Mutating a minibinder against a Corynebacterium DUF218 domain-containing protein

Target sequence: MPLTIQAIIATGIAAAQALSSTNPIGDIASEISASPKDSTLTTAHASAFAGAPIVILGARLNPDCAPAGVLNSRLDRAAAFVRLHPANRVIVTGGATQGGCFTEAQTMDSLLRARLVVNPIIQEGASSSTVENARNVDRIIPDTPSVLISSQDHLPRAMKNFADVGIRTFPVAAF

Starting binder: MLFFFETEPELDGEPVTVWVAVPEEEVAQGRVSAYALVLDPDGRLTRRRVTLEVSRDGSDVSAAITFDN

Folding the sequences together gives this model.
């Protein structure tokens, strides 16, 4: 039902609604279209990420070797996602960036198994930066489009780093 | 199996990149509600609710994607 005629039903008992019912040029419609956000109709075709490897980015462990909260959030999101695709390869990437602890990758592997993930897991345990994550994952799966799982604020930078080494990524965000 | 969609529309006059993944069993229903990821030109990634109307033409799967308000 178009709002330009103002279905009086829901909105409109206000004086502004009465003005809108005369709708002479869309003075109100112009402001309304700016205010309620434009609904965008767009078309997309399914991409070739089905069956893709699932890459999960690590985070520095706490000094007691426990996962930080952000890493737990990534692993929770990842476990829910990968259970839908138990045959897809999972690559956990992150090195020994906290002294005295296992690699982030080894820790993530164990924590995913504790979350009942059954996927095949490959550990990339030599990286100490997101640039190195991308580089080292590219050596394992060169030029292979991948799902990339990380925290929402980390993903834009991580996707760029993976694109720079030739890996197209589809983001899955932990919040 | 997931069907993966990526597109570059305008949202509020700003060009954005949008990603959404939909399980195959939901694709068969033809109309799906989902969360999409939206990346703006400033590098900010947010989550938005969308409705997909999915159609299949042989091996080509496409969707019309509308942002929910």
């Amino acid at each position: 039902m178009p709002l330009t005629i103002q279905a009086i039903i829901a909105t409109g008992i206000a004086a502004a609604q009465a003005l809108s019912s005369t709708n002479p040029i869309g003075d109100i419609a112009s402001e309304i279209s700016a205010s309620p956000k434009d609904s965008t109709l767009t078309t997309a075709h399914a991409s070739a990420f089905a069956g893709a490897p699932i890459v999960i980015l690590g985070a520095r462990l706490n000094p007691d070797c426990a996962p930080a909260g952000v890493l737990n959030s990534r692993l929770d999101r990842a476990a829910a996602f990968v259970r839908l695709h138990p045959a897809n390869r999972v690559i956990v990437t992150g090195g020994a960036t906290q002294g005295g602890c296992f690699t982030e990758a080894q820790t993530m592997d164990s924590l995913l198994r504790a979350r009942l993930v059954v996927n095949p897991i490959i550990q990339e345990g030599a990286s100490s930066s997101t640039v190195e994550n991308a580089r080292n994952v590219d050596r394992i799966i060169p030029d292979t489009p991948s799902v990339l799982i990380s925290s929402q604020d980390h993903l834009p930078r991580a996707m760029k780093n993976f694109a720079d080494v030739g890996i197209r990524t589809f983001p899955v965000a932990a919040f | 199996m997931l069907f993966f969609f990526e597109t570059e529309p305008e949202l509020d006059g700003e060009p954005v990149t949008v990603w959404v993944a939909v399980p195959e069993e939901e694709v068969a229903q033809g109309r799906v509600s989902a969360y999409a990821l939206v990346l703006d030109p400033d590098g900010r990634l947010t989550r938005r609710r969308v409705t997909l109307e999915v159609s299949r033409d042989g091996s080509d799967v496409s969707a019309a994607i509308t942002f929910d308000n």

Nobody measured binding here; all structures and outcomes are computed predictions.

Step 1. L2W and D12V were tried together. L2, on the binder's first strand, lay against target F81 and H85, while loop residue D12 had no steady partner. The predicted verdict for binding was a large impairment, and the variant could not be placed reliably. Tryptophan may have been too bulky, though D12V could also have been responsible.

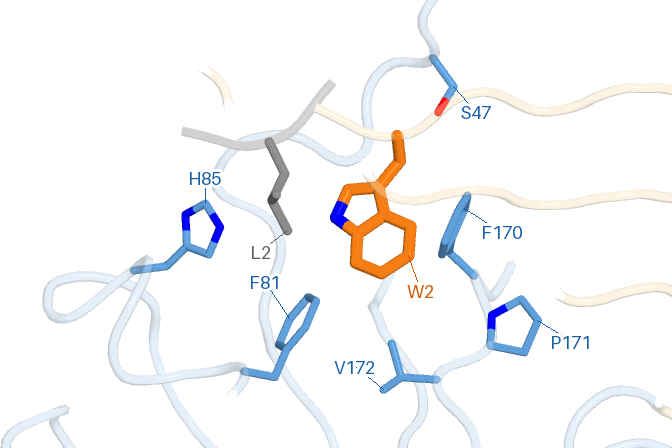
L2W on the earlier pose, with the old side chain gray, the new one orange and target residues, including F81 and H85, blue. The close-ups each come from a single predicted structure, whose polar contacts are dashed; the text counts only contacts that most of the models share.

Step 2. Next came L45A and A63V. L45, on strand 4, touched target Q152, L155 and P156, and its backbone hydrogen-bonded to Q152. A63, on strand 5, paired backbones with target A44. The mutations were expected to lower affinity sharply, and no trustworthy complex emerged. Alanine probably left the L155/P156 patch uncovered, but valine may have crowded its neighbours too.

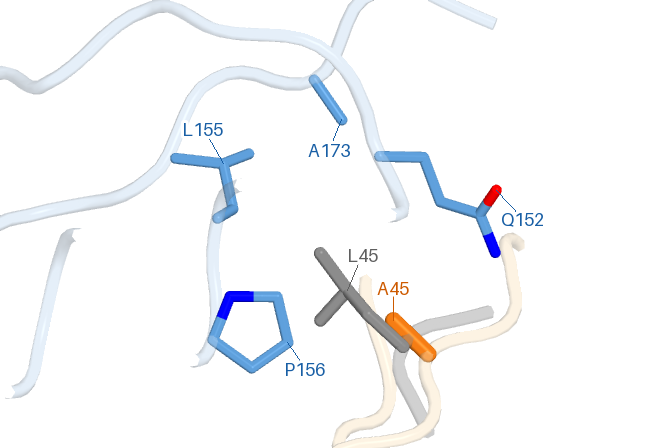
L45A on the earlier pose, with target Q152, L155, P156 and A173.

Step 3. F5L was paired with A64H. F5, on strand 1, covered target A44, H45 and A46, whereas A64 only grazed target L41 and T42. Given both, the binder was predicted to bind far worse, with no dependable placement. Perhaps leucine could not replace the ring's broad face, or histidine did not fit.

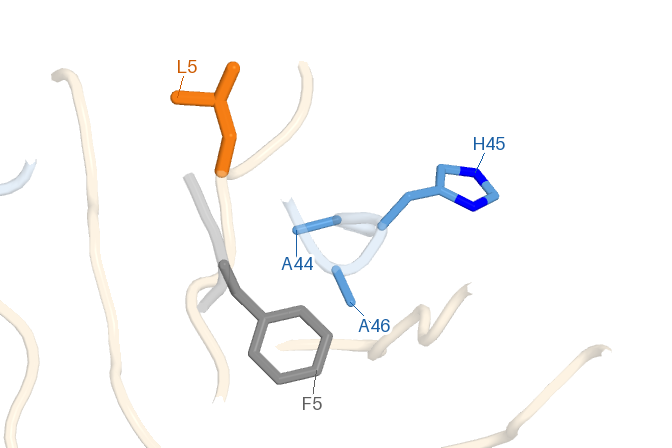
F5L on the earlier pose, with target A44, H45 and A46.

Step 4. This step combined E6S and V61A. E6 brushed target A44, and V61, on strand 5, met target A46 through both backbone hydrogen bonding and packing. Predicted affinity fell far below the running best, still the starting design, and the binding mode was uncertain. Both replacements favour strands less than valine does, and losing valine in particular may have loosened the pairing.

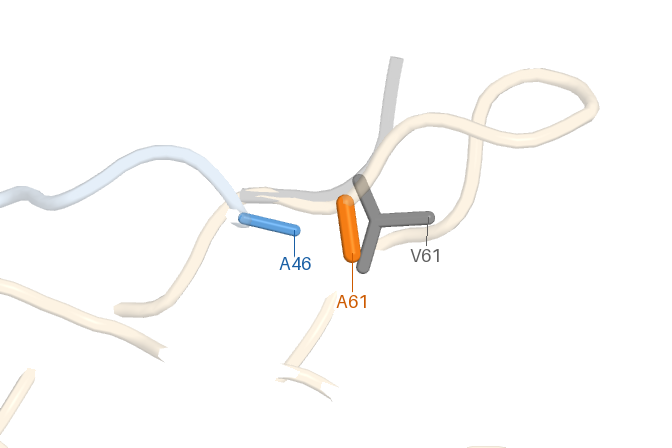
V61A on the earlier pose, with target A46.

Step 5. The mutations were E53D and T66R. E53, on strand 4, had no lasting target contact, and T66, on strand 5, skimmed target S39, T40 and L41. The computed verdict was an improvement, and both were carried forward. D53 stayed uninvolved, while R66 rested on target L41, plausibly using its long aliphatic stem. The binder also shifted, costing F4 its contact with target F81 and one hydrogen bond to S47, and L45 its bond to target Q152. The contacts therefore explained the gain only partly.

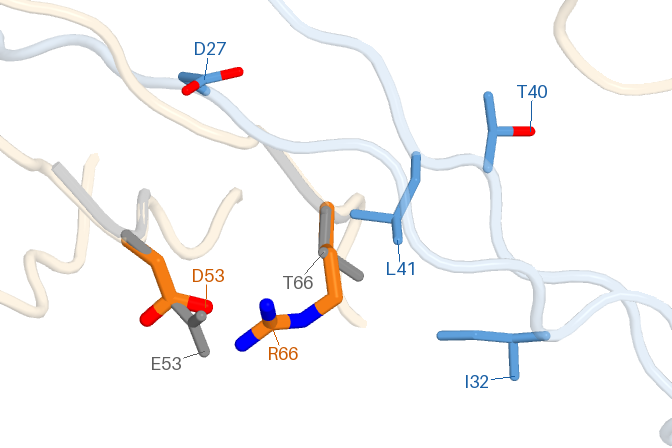
T66R and E53D, with the old binder laid onto the new pose and target D27, I32, T40 and L41.

Step 6. F4L and G43E followed. F4 paired backbones with target S47 and sat against F49 and F170, while G43, on strand 4, hardly reached target P156. The pair was expected to raise affinity, and the variant became the running best. L4 kept those contacts, and E43 formed a salt bridge with K160 on a target helix. As the binder moved, L2 gained backbone pairing and packing with target F49. Either the charge pair or the extended strand pairing could have accounted for the gain.

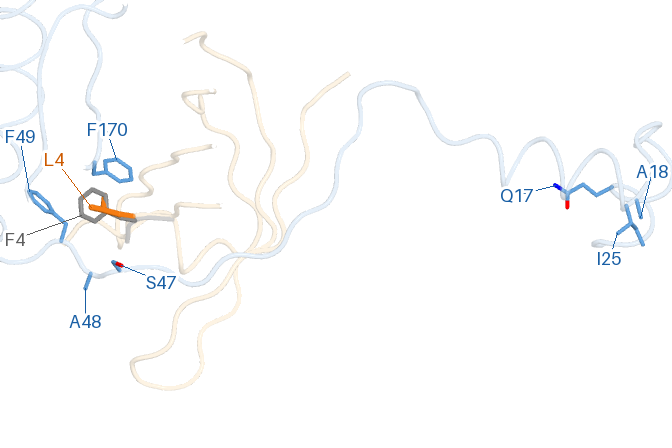
F4L with target residues including S47, A48, F49 and F170.

Step 7. L2I came with E10L. L2 now paired with target F49 and touched F49, F81 and H85, while loop residue E10 grazed target T40. So altered, the binder was predicted to bind much worse. In a shifted pose, I2 touched target F49 and F170 but lost the pairing, F81 and H85, and L10 merely brushed target T42. Binder F3, T7 and L45 each lost a contact. Branching near the backbone seemed an insufficient explanation by itself, and the hydrophobic loop mutation may have contributed.

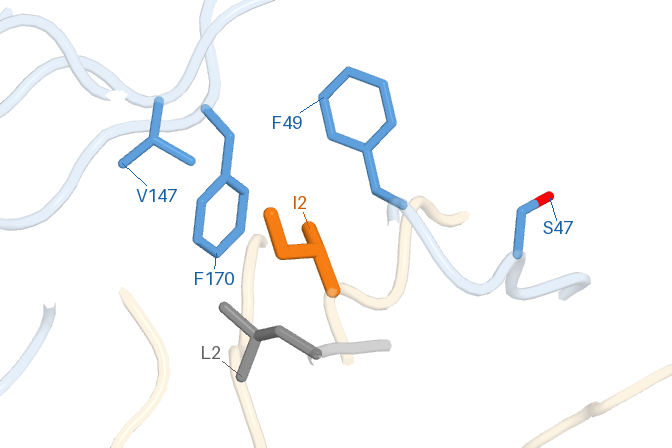
L2I, with the old binder laid onto the new pose and target S47, F49, V147 and F170.

Step 8. R47L and R48K both fell on strand 4, where R47 leaned on target F175 and R48 had no regular partner. Modelled affinity dropped steeply from the running best. The binder moved, and L47 touched target A15 and A16 as well as F175, while K48 remained uninvolved. Arginine may have suited the aromatic ring through a cation–π interaction, but the contacts alone did not explain the drop.

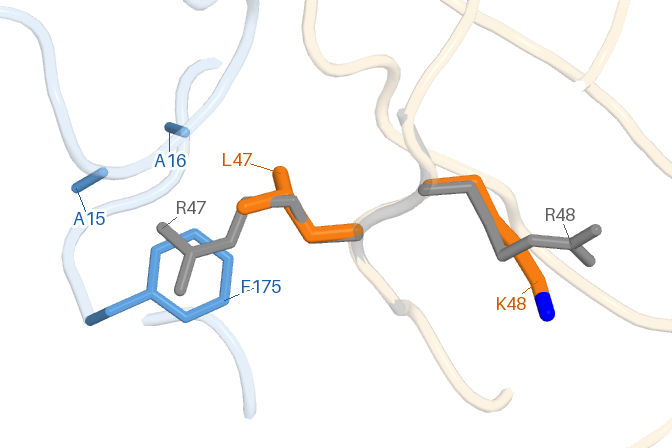
R47L and R48K, with the old binder laid onto the new pose and target A15, A16 and F175.

Step 9. A21E was combined with the reversion E43G. A21, on strand 2, sat against target F170, and E43 held the salt bridge to target K160. The predicted verdict was a severe impairment. The binder adopted a different pose, with E21 bridging to target R77 and touching F81, and G43 only just reaching target P156. A charge was probably unwelcome against F170, and the K160 bridge was gone as well.

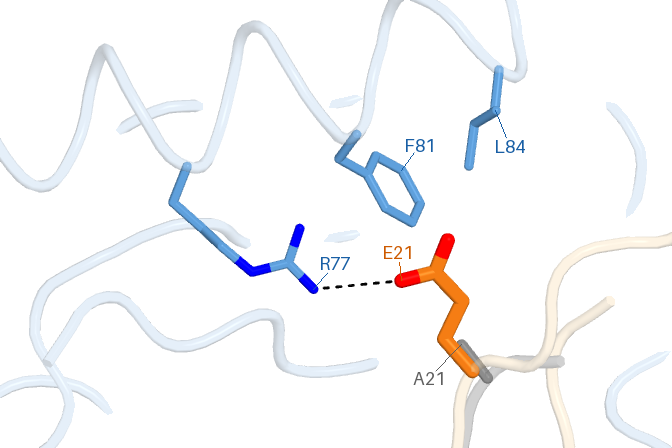
A21E, with the old binder laid onto the new pose and target R77, F81 and L84.

Step 10. Here the mutations were M1F and A64E. The terminal M1 lay on target A48, and A64 lightly touched target L41, T42 and T43. Together they were expected to lower affinity greatly. The pose shifted, F1 went to target T11 instead, and E64 remained marginal. Leaving A48 may have mattered, but the contacts offered no clear cause.

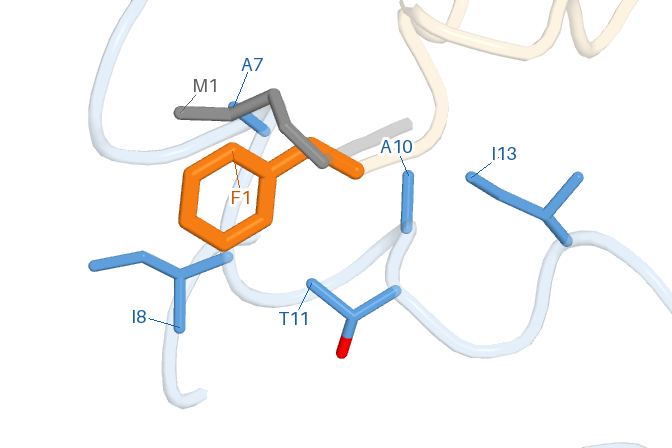
M1F, with the old binder laid onto the new pose and target residues including T11 and I13.

Step 11. T7Q was tried with the reversion R66T. T7, on strand 1, hydrogen-bonded to target T42 and touched A44, while R66 lay along target L41. With both, the binder was predicted to bind far worse. Q7 kept those contacts and added a bond to the T42 backbone, but T66 scarcely reached L41. The binder shifted, with A21 meeting target I13, P9 leaving target T42 and I65 losing its backbone pairing there. That disrupted pairing likely outweighed the extra bond.

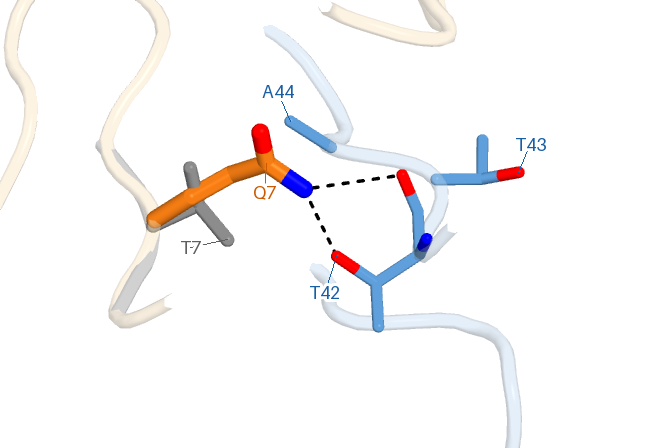
T7Q, with the old binder laid onto the new pose and target T42, T43 and A44.

Step 12. F3P and L11Y came next. F3, on strand 1, covered target A46 and A48, and loop residue L11 brushed target T40. Computed affinity was greatly diminished versus the running best. P3 only grazed A46, and Y11 found no stable partner. In the shifted pose, L2 lost target F49 and A21 lost target F170. Proline lacks a backbone NH and fits strands poorly, so it probably distorted this segment.

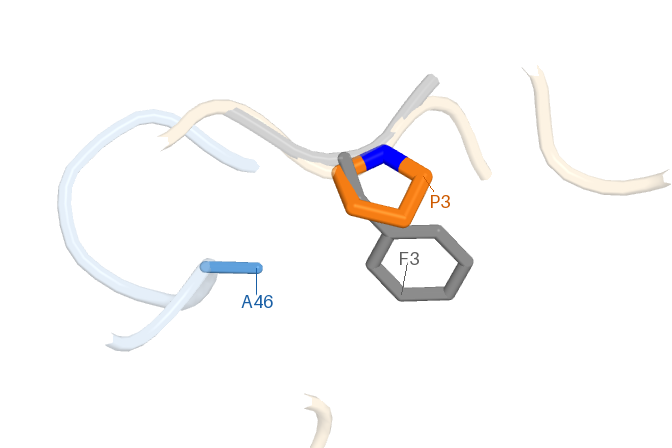
F3P, with the old binder laid onto the new pose and target A46.

Step 13. L37A was paired with E43R. L37, on strand 3, spanned target P171, A173 and F175, and E43 bridged to target K160. The modelled verdict was a large impairment. A37 retained only a slight touch on P171, R43 merely grazed target P156, and binder L45 came off target Q152. Lost hydrophobic cover and a positive charge near K160 were both plausible causes.

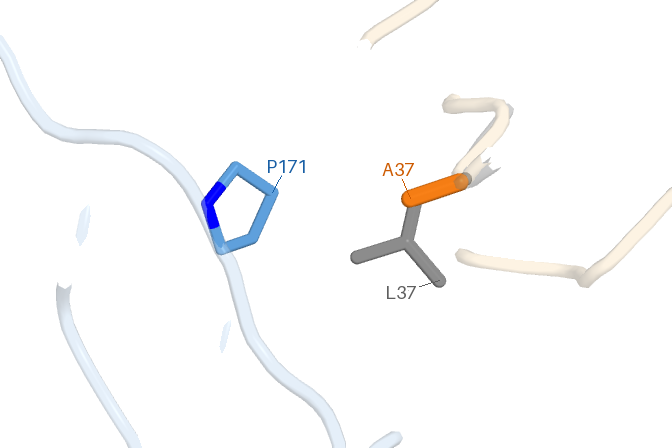
L37A, with the old binder laid onto the new pose and target P171.

Step 14. This step introduced L2T and V61L. L2 paired with target F49 and touched F49, F81 and H85, while V61 paired with and rested on target A46. The mutations were expected to leave affinity about the same, and were not carried forward. T2 kept the pairing and traded hydrophobic contacts for a hydrogen bond to H85, and L61 behaved like valine. With a shift in pose, T7, L11 and I65 gained contacts with target T43, T40 and T42, respectively. Preserving both backbone pairings may have made the swaps tolerable.

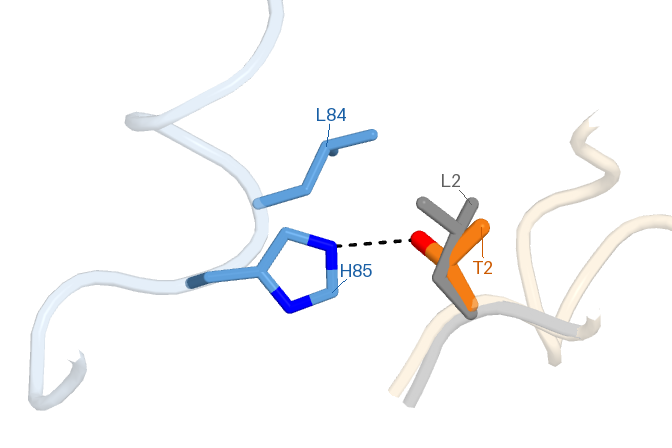
L2T, with the old binder laid onto the new pose and target L84 and H85.

Step 15. M1T was combined with L4A. M1 touched target A48, and L4 paired with target S47 and lay against F49 and F170. Given these, the binder was predicted to bind worse. The pose shifted and T1 had no steady contact, though A4 kept the same partners and E43 added packing against target K160. Alanine probably filled the space between the aromatic rings less well, but M1T may have shared the blame.

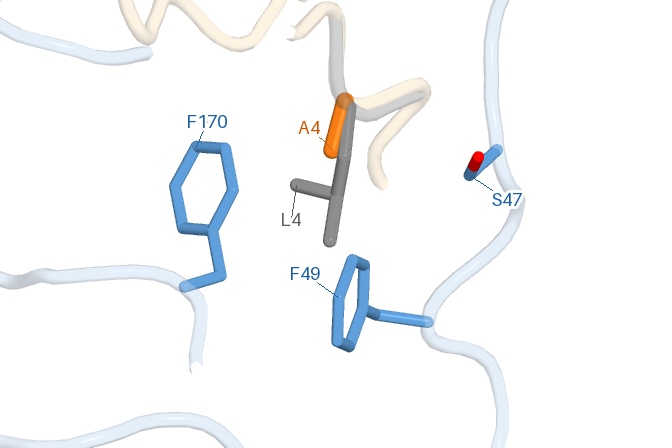
L4A, with the old binder laid onto the new pose and target S47, F49 and F170.

The best design overall came from step 6 and carried F4L, G43E, E53D and T66R. It was predicted to bind better than the start, with a confidently modelled interface.

Final binder: MLFLFETEPELDGEPVTVWVAVPEEEVAQGRVSAYALVLDPDERLTRRRVTLDVSRDGSDVSAAIRFDN

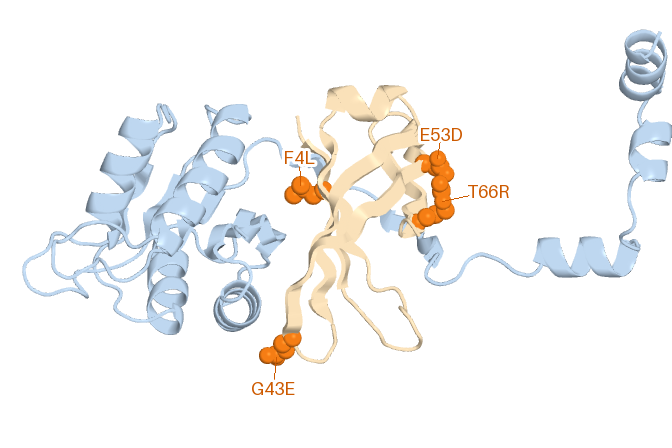
The whole final complex, with the target pale blue, the binder pale orange and side chains that differ from the start as orange spheres.

Since mutations always came in pairs, the lessons for single positions are inferences. The predictions favoured intact backbone pairing, from binder positions 2 and 4 to target F49 and S47, and from 61, 63 and 65 to target A46, A44 and T42. Leucine or threonine suited position 2, and valine or leucine suited 61. They also favoured hydrophobic cover: F3 and F5 over target A44 to A48, L4 against F49 and F170, W19 over M159, F170 and P171, L37 over P171, A173 and F175, and L45 over L155 and P156. Around that core, they preferred a small uncharged residue at 21, threonine at 7, glutamate at 43 facing target K160, and arginines at 47 and 66 along target F175 and L41. They argued against proline in strand 1, trimming the contact leucines to alanine, charge against target F170, a positive residue facing K160, and new contacts gained at the cost of strand pairing.